# Shaping a nanobody against LscR

Target, LscR: MQTTGSHGMNEILDQLRKEFATPCPSLSAVRERYFSHLSNDRNLLRKINAGRIDLKVSRTGGSRQGHPFVYLHDLAKYLSAIVTNRAA

Starting nanobody: QVQLQESGGGLVQAGGSLRLSCAVSGITVSTAVSYWYRQAPGKQRELVAIIFPAGSTAYADSAKGRFTISRDNTKNTVYLQMDNLKPEDTAVYYCNALRGSDPYWGQGTQVTVSS

The two are predicted to dock like this:
Amino acid sequence: MQTTGSHGMNEILDQLRKEFATPCPSLSAVRERYFSHLSNDRNLLRKINAGRIDLKVSRTGGSRQGHPFVYLHDLAKYLSAIVTNRAA
Amino acid sequence: QVQLQESGGGLVQAGGSLRLSCAVSGITVSTAVSYWYRQAPGKQRELVAIIFPAGSTAYADSAKGRFTISRDNTKNTVYLQMDNLKPEDTAVYYCNALRGSDPYWGQGTQVTVSS
């Protein structure tokens, strides 16, 4: 049985569920809370599309013209990626 | 040119307390997710505590009720208050901060808890 103290993603996801009223907040809502140094969604999307921010963004209707949103599990994966990035 | 520097580690008796500090330069800690991790010899690095940009916190089960993560935005510093320490808390403790795509790690500070 895995101890819960060794797994960061579940703790992050639980906190995200408390912070957002939806499992799929808009990109804007995510930006305001976790990328507040970026002034608008276009700037955030540019960095994501350029590979500078490794965050999966989903679109309504499954198309590039849809409204951008982020599933909480994808946000948690982004925030927990630091666990797998070794210092040395 | 982001730097994180941990301090406050050392040798302490079981049941004792330590306060770790993580001084951060080059980024504003209130815009980042800040983490404390630890790694004991021969073990994987494990999460201890998280403080989110809005100030909310989360803890690993092994830390709940004993450890407190906090942040002083005017000093740009993150803390870990560790109470009721146990020998199994012996590890190198690392602070880390994530803003955008770039995680930043400190050098680590050794905590040794003797019985």

The site on LscR is mostly helical, taking in residues from H7 to E19, R33 and Y34, K47, and Y78 to V83, along with loop residues such as H37 and I53. The starting nanobody meets it with all three binding loops (CDRs) and part of its framework. Numbering runs sequentially along each chain, without an antibody numbering scheme. All structures and binding effects here are computed, not measured in a laboratory.

## Trial 1

Q: What do F52L and A54L do in the binder's CDR2?

A: Together they are predicted to strengthen binding. F52 rested on target Q15 and Y34, which L52 only grazes, while L54 reaches target E19 and R33 where alanine had no steady contact. Leucine plausibly suits the hydrocarbon stems of these charged residues. The pose also shifts, changing framework and CDR3 contacts, so neither substitution can take sole credit. Both enter the working design.

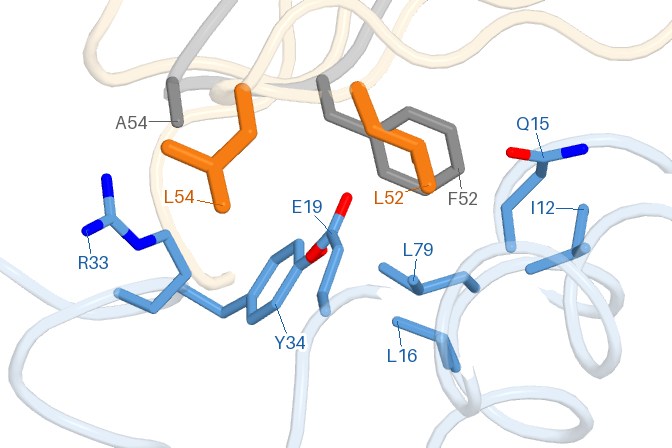
F52L and A54L near target Q15, E19, R33 and Y34, with old side chains gray, new ones orange and target residues blue. The close-ups each come from a single predicted structure, whose polar contacts are dashed; the discussion ignores those that don't recur across predictions.

## Trial 2

Q: How does D102E fare in CDR3?

A: Predicted binding is essentially unchanged. D102 only brushed target H37, and the longer E102 finds no steady partner. Minor packing gains elsewhere bring no evident benefit, and the working design keeps D102.

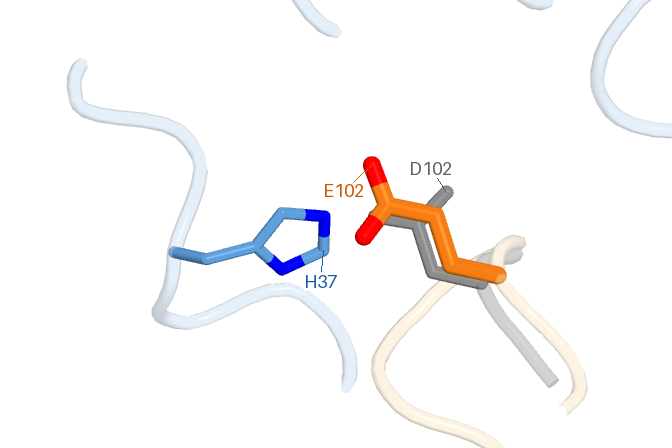
D102E beside target H37.

## Trial 3

Q: What follows from I50H in CDR2 with L98T in CDR3?

A: The pair is predicted to weaken binding sharply. Binder I50 lay against target I12, and binder L98 against target I82, but the variant cannot be placed reliably. Both substitutions bring polar groups to hydrophobic contacts, so either could be responsible. Neither is kept.

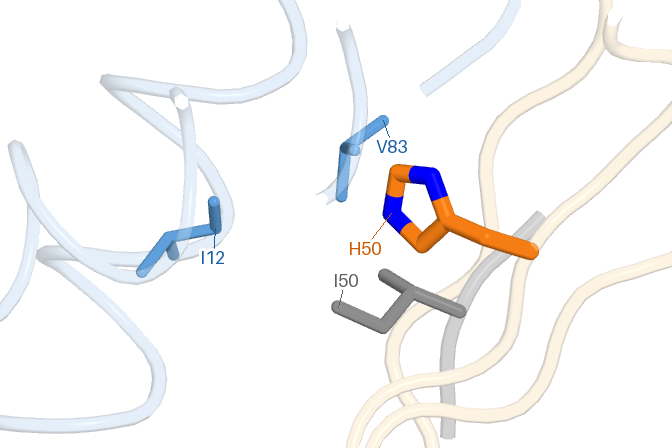
I50H with target I12 and V83.

## Trial 4

Q: What happens with Y35V in CDR1?

A: The prediction shows no real change in binding. Y35 hydrogen-bonded to the backbone of target L79 and leaned on target V83. Valine cannot make that bond and hardly reaches V83, which suggests these contacts are dispensable in this design. With nothing gained, Y35 stays.

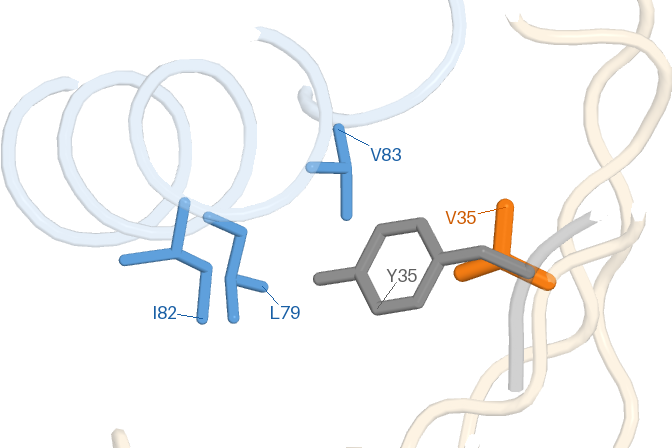
Y35V near target L79, I82 and V83.

## Trial 5

Q: How does CDR3 respond to L98V and G100A?

A: These are predicted to weaken binding greatly and are dropped. L98 touched target I82, while the backbone of G100 hydrogen-bonded to target Y34 and Y78. No dependable pose remains. Valine may fall short of its partner, or alanine may disfavor a backbone shape that glycine allows.

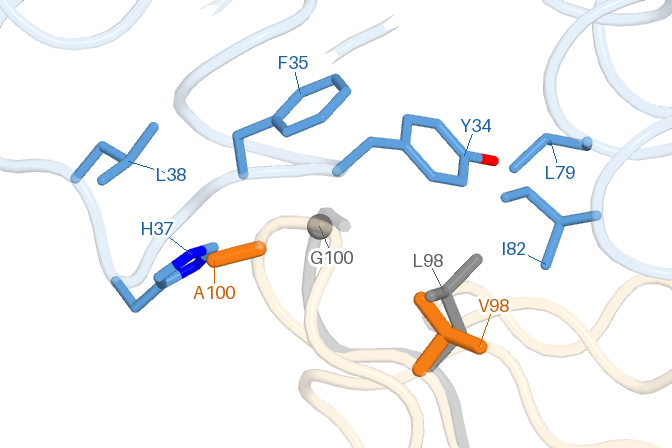
L98V and G100A laid onto the earlier design's pose, near target Y34, H37, L79 and I82.

## Trial 6

Q: What does L98F do on its own?

A: It is predicted to weaken binding severely. Leucine's contact with target I82 gives way to an uncertain pose. Phenylalanine is also hydrophobic, so the likely problem is shape: a broad, rigid ring may not fit here. L98 remains.

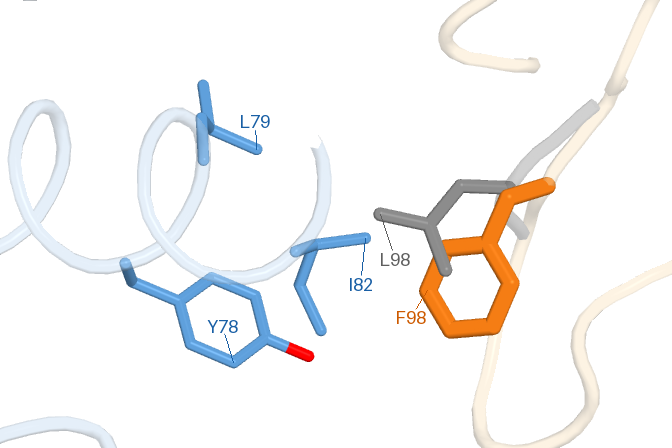
L98F laid onto the earlier design's pose, beside target Y78, L79 and I82.

## Trial 7

Q: And L98V combined with R99S?

A: Here the substitutions are predicted to weaken binding by a wide margin. Binder L98 and R99 lay against target I82 and H37 respectively, and with both shortened, no convincing pose emerges. L98V also featured in trial 5, making it a suspect, though it is never tested alone. The pair is discarded.

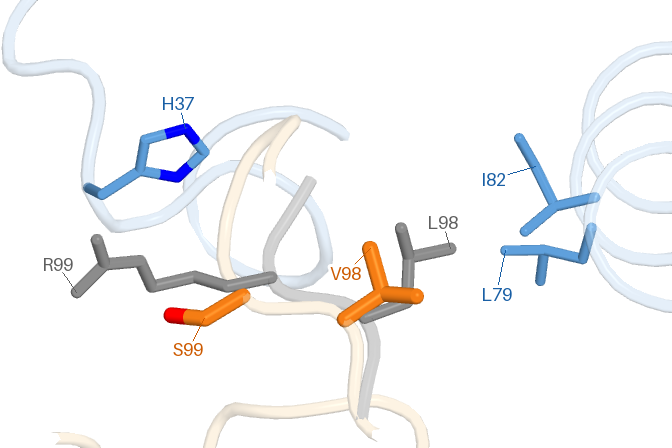
L98V and R99S laid onto the earlier design's pose, near target H37, L79 and I82.

## Trial 8

Q: What is the effect of P53I in CDR2?

A: This substitution is predicted to strengthen binding greatly. Proline touched only target Y34, whereas isoleucine covers both Y34 and R33. Its longer, branched side chain probably fits against the aromatic ring and the arginine's stem together. Binder L52 also settles onto target L16, while binder Y35 and Y37 trade contacts with target V83 for L79 and I82. P53I joins the working design.

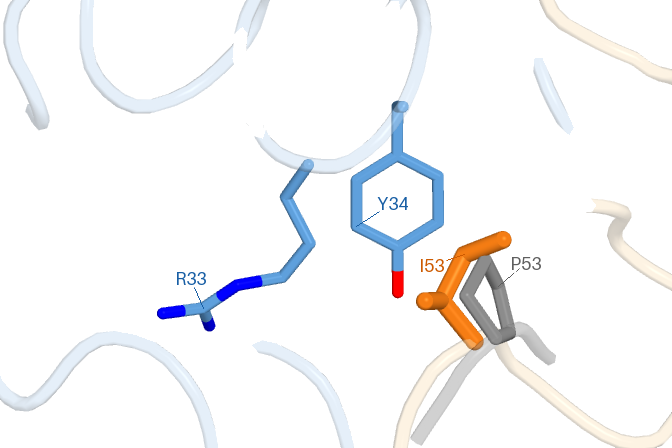
P53I with target R33 and Y34.

## Trial 9

Q: What comes of reversing a CDR3 charge with R99E?

A: The reversal is predicted to weaken binding. Arginine lay against target H37, which glutamate scarcely reaches. The backbone bond between binder G100 and target Y34 also goes, although binder S56 gains a hydrogen bond to target E19. The long arginine may help seat the loop, and it is retained.

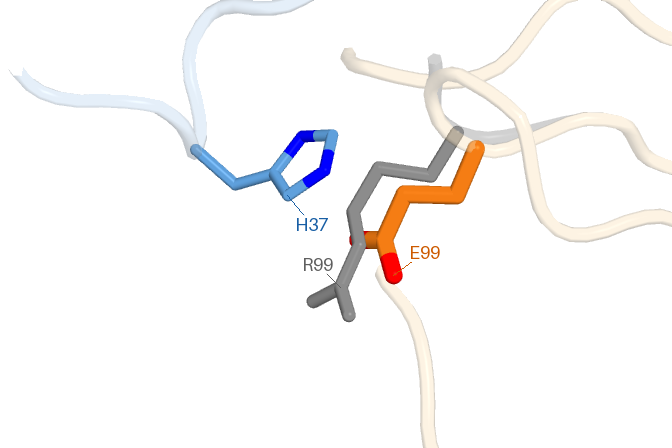
R99E next to target H37.

## Trial 10

Q: How do V33D in CDR1 and S56N in CDR2 fare?

A: They are predicted to weaken binding drastically. Binder V33 sat against target Y34 and binder S56 against target Q15; afterwards the binder's placement is unclear. Burying a charge against the tyrosine ring could be costly, but the larger asparagine may contribute too. Both are set aside.

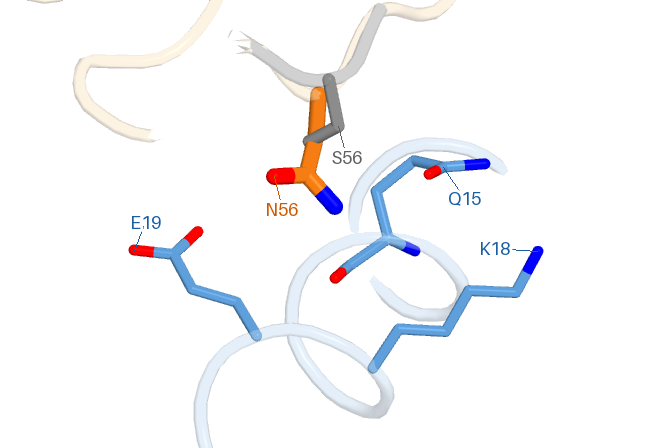
S56N laid onto the earlier design's pose, near target Q15, K18 and E19.

## Trial 11

Q: What do L98M and P103R bring to CDR3?

A: The combination is predicted to weaken binding. M98 presses on target Y78 and L79, which leucine only skims in the working design, and R103 meets target V83 as proline did. These contacts do not explain the decline, though losing proline's rigidity might. Neither substitution carries forward.

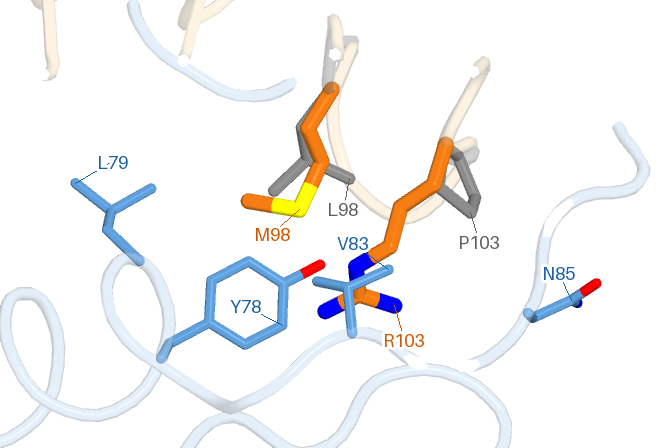
L98M and P103R near target Y78, L79, V83 and N85.

## Trial 12

Q: What happens with I53V in the binder's CDR2?

A: Removing this one carbon is predicted to weaken binding substantially. Valine keeps the contact with target Y34 but loses target R33, leaving the same reach that proline had. Spanning both residues therefore seems to be what matters, and isoleucine stays.

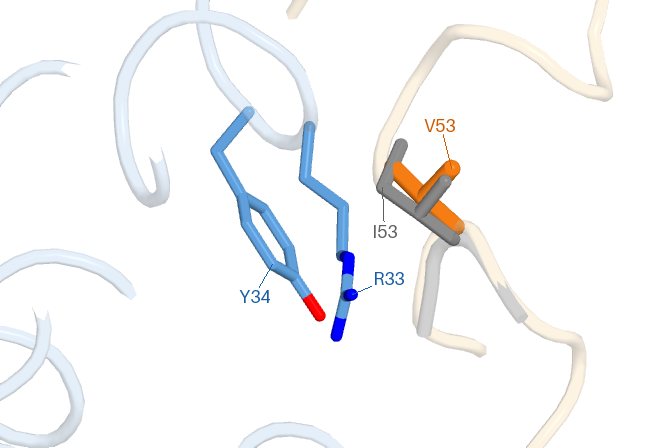
I53V with target R33 and Y34.

## Trial 13

Q: How does CDR2 take I50M with L52H?

A: The pair is predicted to weaken binding markedly. Binder I50 and L52 rested on target I12 and L16, and the variant has no trustworthy pose. Polar histidine may suit this hydrophobic helix face poorly, or methionine may lack isoleucine's fit. The working design is unchanged.

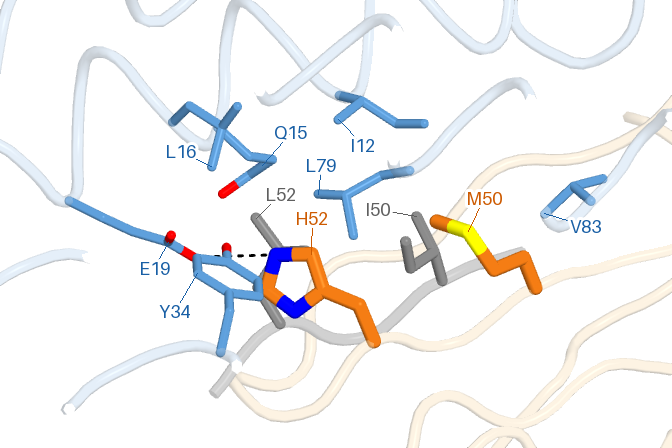
I50M and L52H near target I12, Q15, L16 and Y34.

## Trial 14

Q: What about L54D and A58S, also in CDR2?

A: These two are predicted to weaken binding heavily. L54 lay across target E19 and R33, and A58 touched target E11 and I12. The pose becomes indeterminate. Aspartate removes hydrophobic surface and could repel E19, while serine adds a hydroxyl near I12. Their effects cannot be separated, and both are rejected.

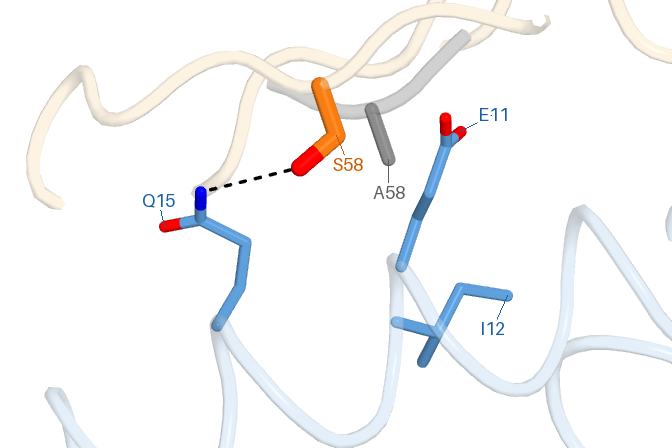
A58S near target E11, I12 and Q15.

## Trial 15

Q: What results from S101D with D102E in CDR3?

A: Jointly they are predicted to strengthen binding. D101 keeps serine's contact with target I53 and adds a hydrogen bond to target H37 and a salt bridge to target K47. E102 now lies against H37, which aspartate only brushed, and binder W105 gains target R86. The new charge pairing is a plausible cause, since D102E alone was neutral in an earlier design, but S101D is not tested separately. Both enter the working design.

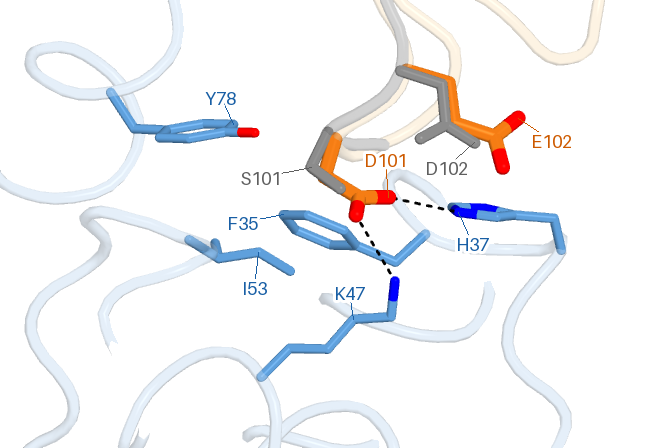
S101D and D102E near target H37, K47 and I53.

## Trial 16

Q: Where do R99G and Y104R take the design?

A: They are predicted to weaken binding considerably. Glycine gives up most of R99's contact with target H37, while position 104 has no steady partner before or after. Binder G100 loses its bond to target Y34, and binder D101 and E102 lose H37. Arginine may have been supporting the loop, though Y104R could also disturb it. Neither is adopted.

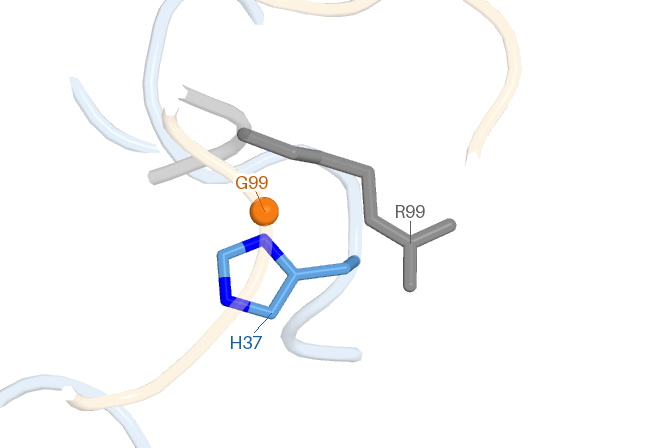
R99G beside target H37.

## Trial 17

Q: What is the result of Y35S in CDR1 with D101E in CDR3?

A: This pairing is predicted to weaken binding. Serine loses Y35's hydrogen bond to target L79, while E101 preserves aspartate's contacts with target H37, K47 and I53. Elsewhere, CDR2 gains backbone bonds to target E19, but binder I50 leaves target I12 and binder E102 leaves H37. Valine was tolerated at position 35 earlier, so the lost L79 bond is a doubtful explanation by itself. Both substitutions are dropped.

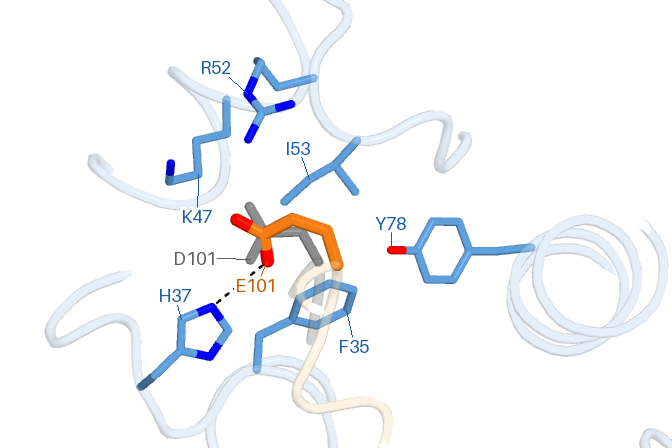
D101E near target H37, K47 and I53.

## Trial 18

Q: What does D101P do in CDR3?

A: Proline is predicted to weaken binding strongly. It touches target K47, R52 and I53 but cannot form aspartate's salt bridge or side-chain hydrogen bond. Neighboring G100 also swaps its bonds to target Y34 and Y78 for one to H37, suggesting that the rigid ring reshapes the loop. D101 is kept.

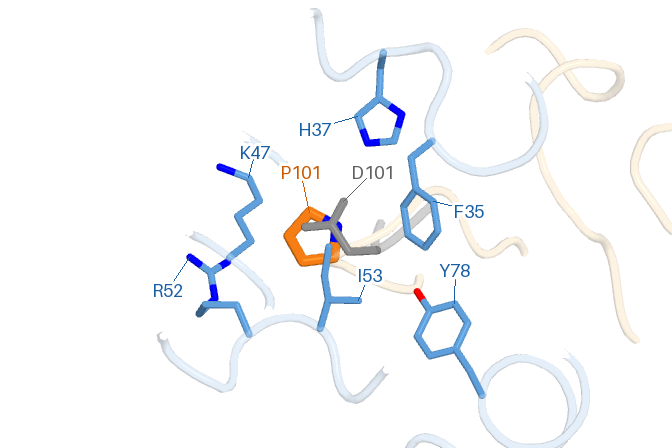
D101P near target H37, K47, R52 and I53.

## The resulting design

The best design overall comes from trial 15 and carries F52L, P53I, A54L, S101D and D102E. It has a confidently modelled interface and is predicted to bind much more strongly than the starting nanobody.

Final nanobody: QVQLQESGGGLVQAGGSLRLSCAVSGITVSTAVSYWYRQAPGKQRELVAIILILGSTAYADSAKGRFTISRDNTKNTVYLQMDNLKPEDTAVYYCNALRGDEPYWGQGTQVTVSS

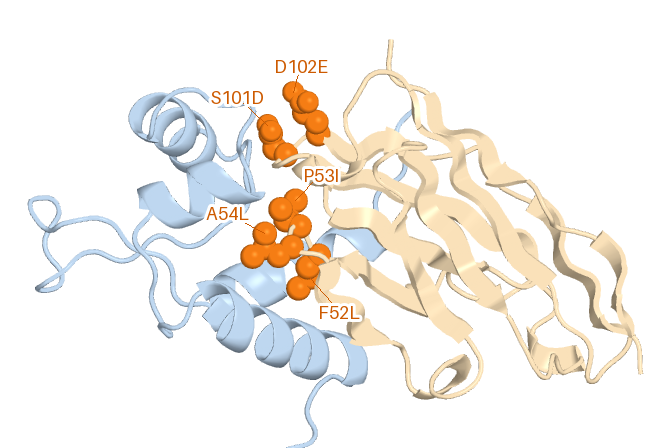
The final complex, with the target pale blue, the binder pale orange and side chains that differ from the start as orange spheres.

## What LscR wants from a binder

In CDR2, the predictions favor aliphatic side chains: I50 on target I12, L52 on target L16, and L54 across target E19 and R33. The clearest preference is isoleucine at binder position 53, long enough to cover target R33 and Y34, with binder V33 also resting on Y34.

In CDR3, they favor L98 against target I82, a long R99 against target H37, and G100 bonding through its backbone to target Y34 and Y78. Beside these, an acidic D101 pairs with target K47 and H37, and E102 lies on H37.

The predictions argue against valine or proline at binder position 53, phenylalanine at 98, glutamate at 99 and proline at 101. They also discourage polar or charged replacements at the hydrophobic contacts of positions 33, 50, 52 and 54, although that evidence comes from paired substitutions.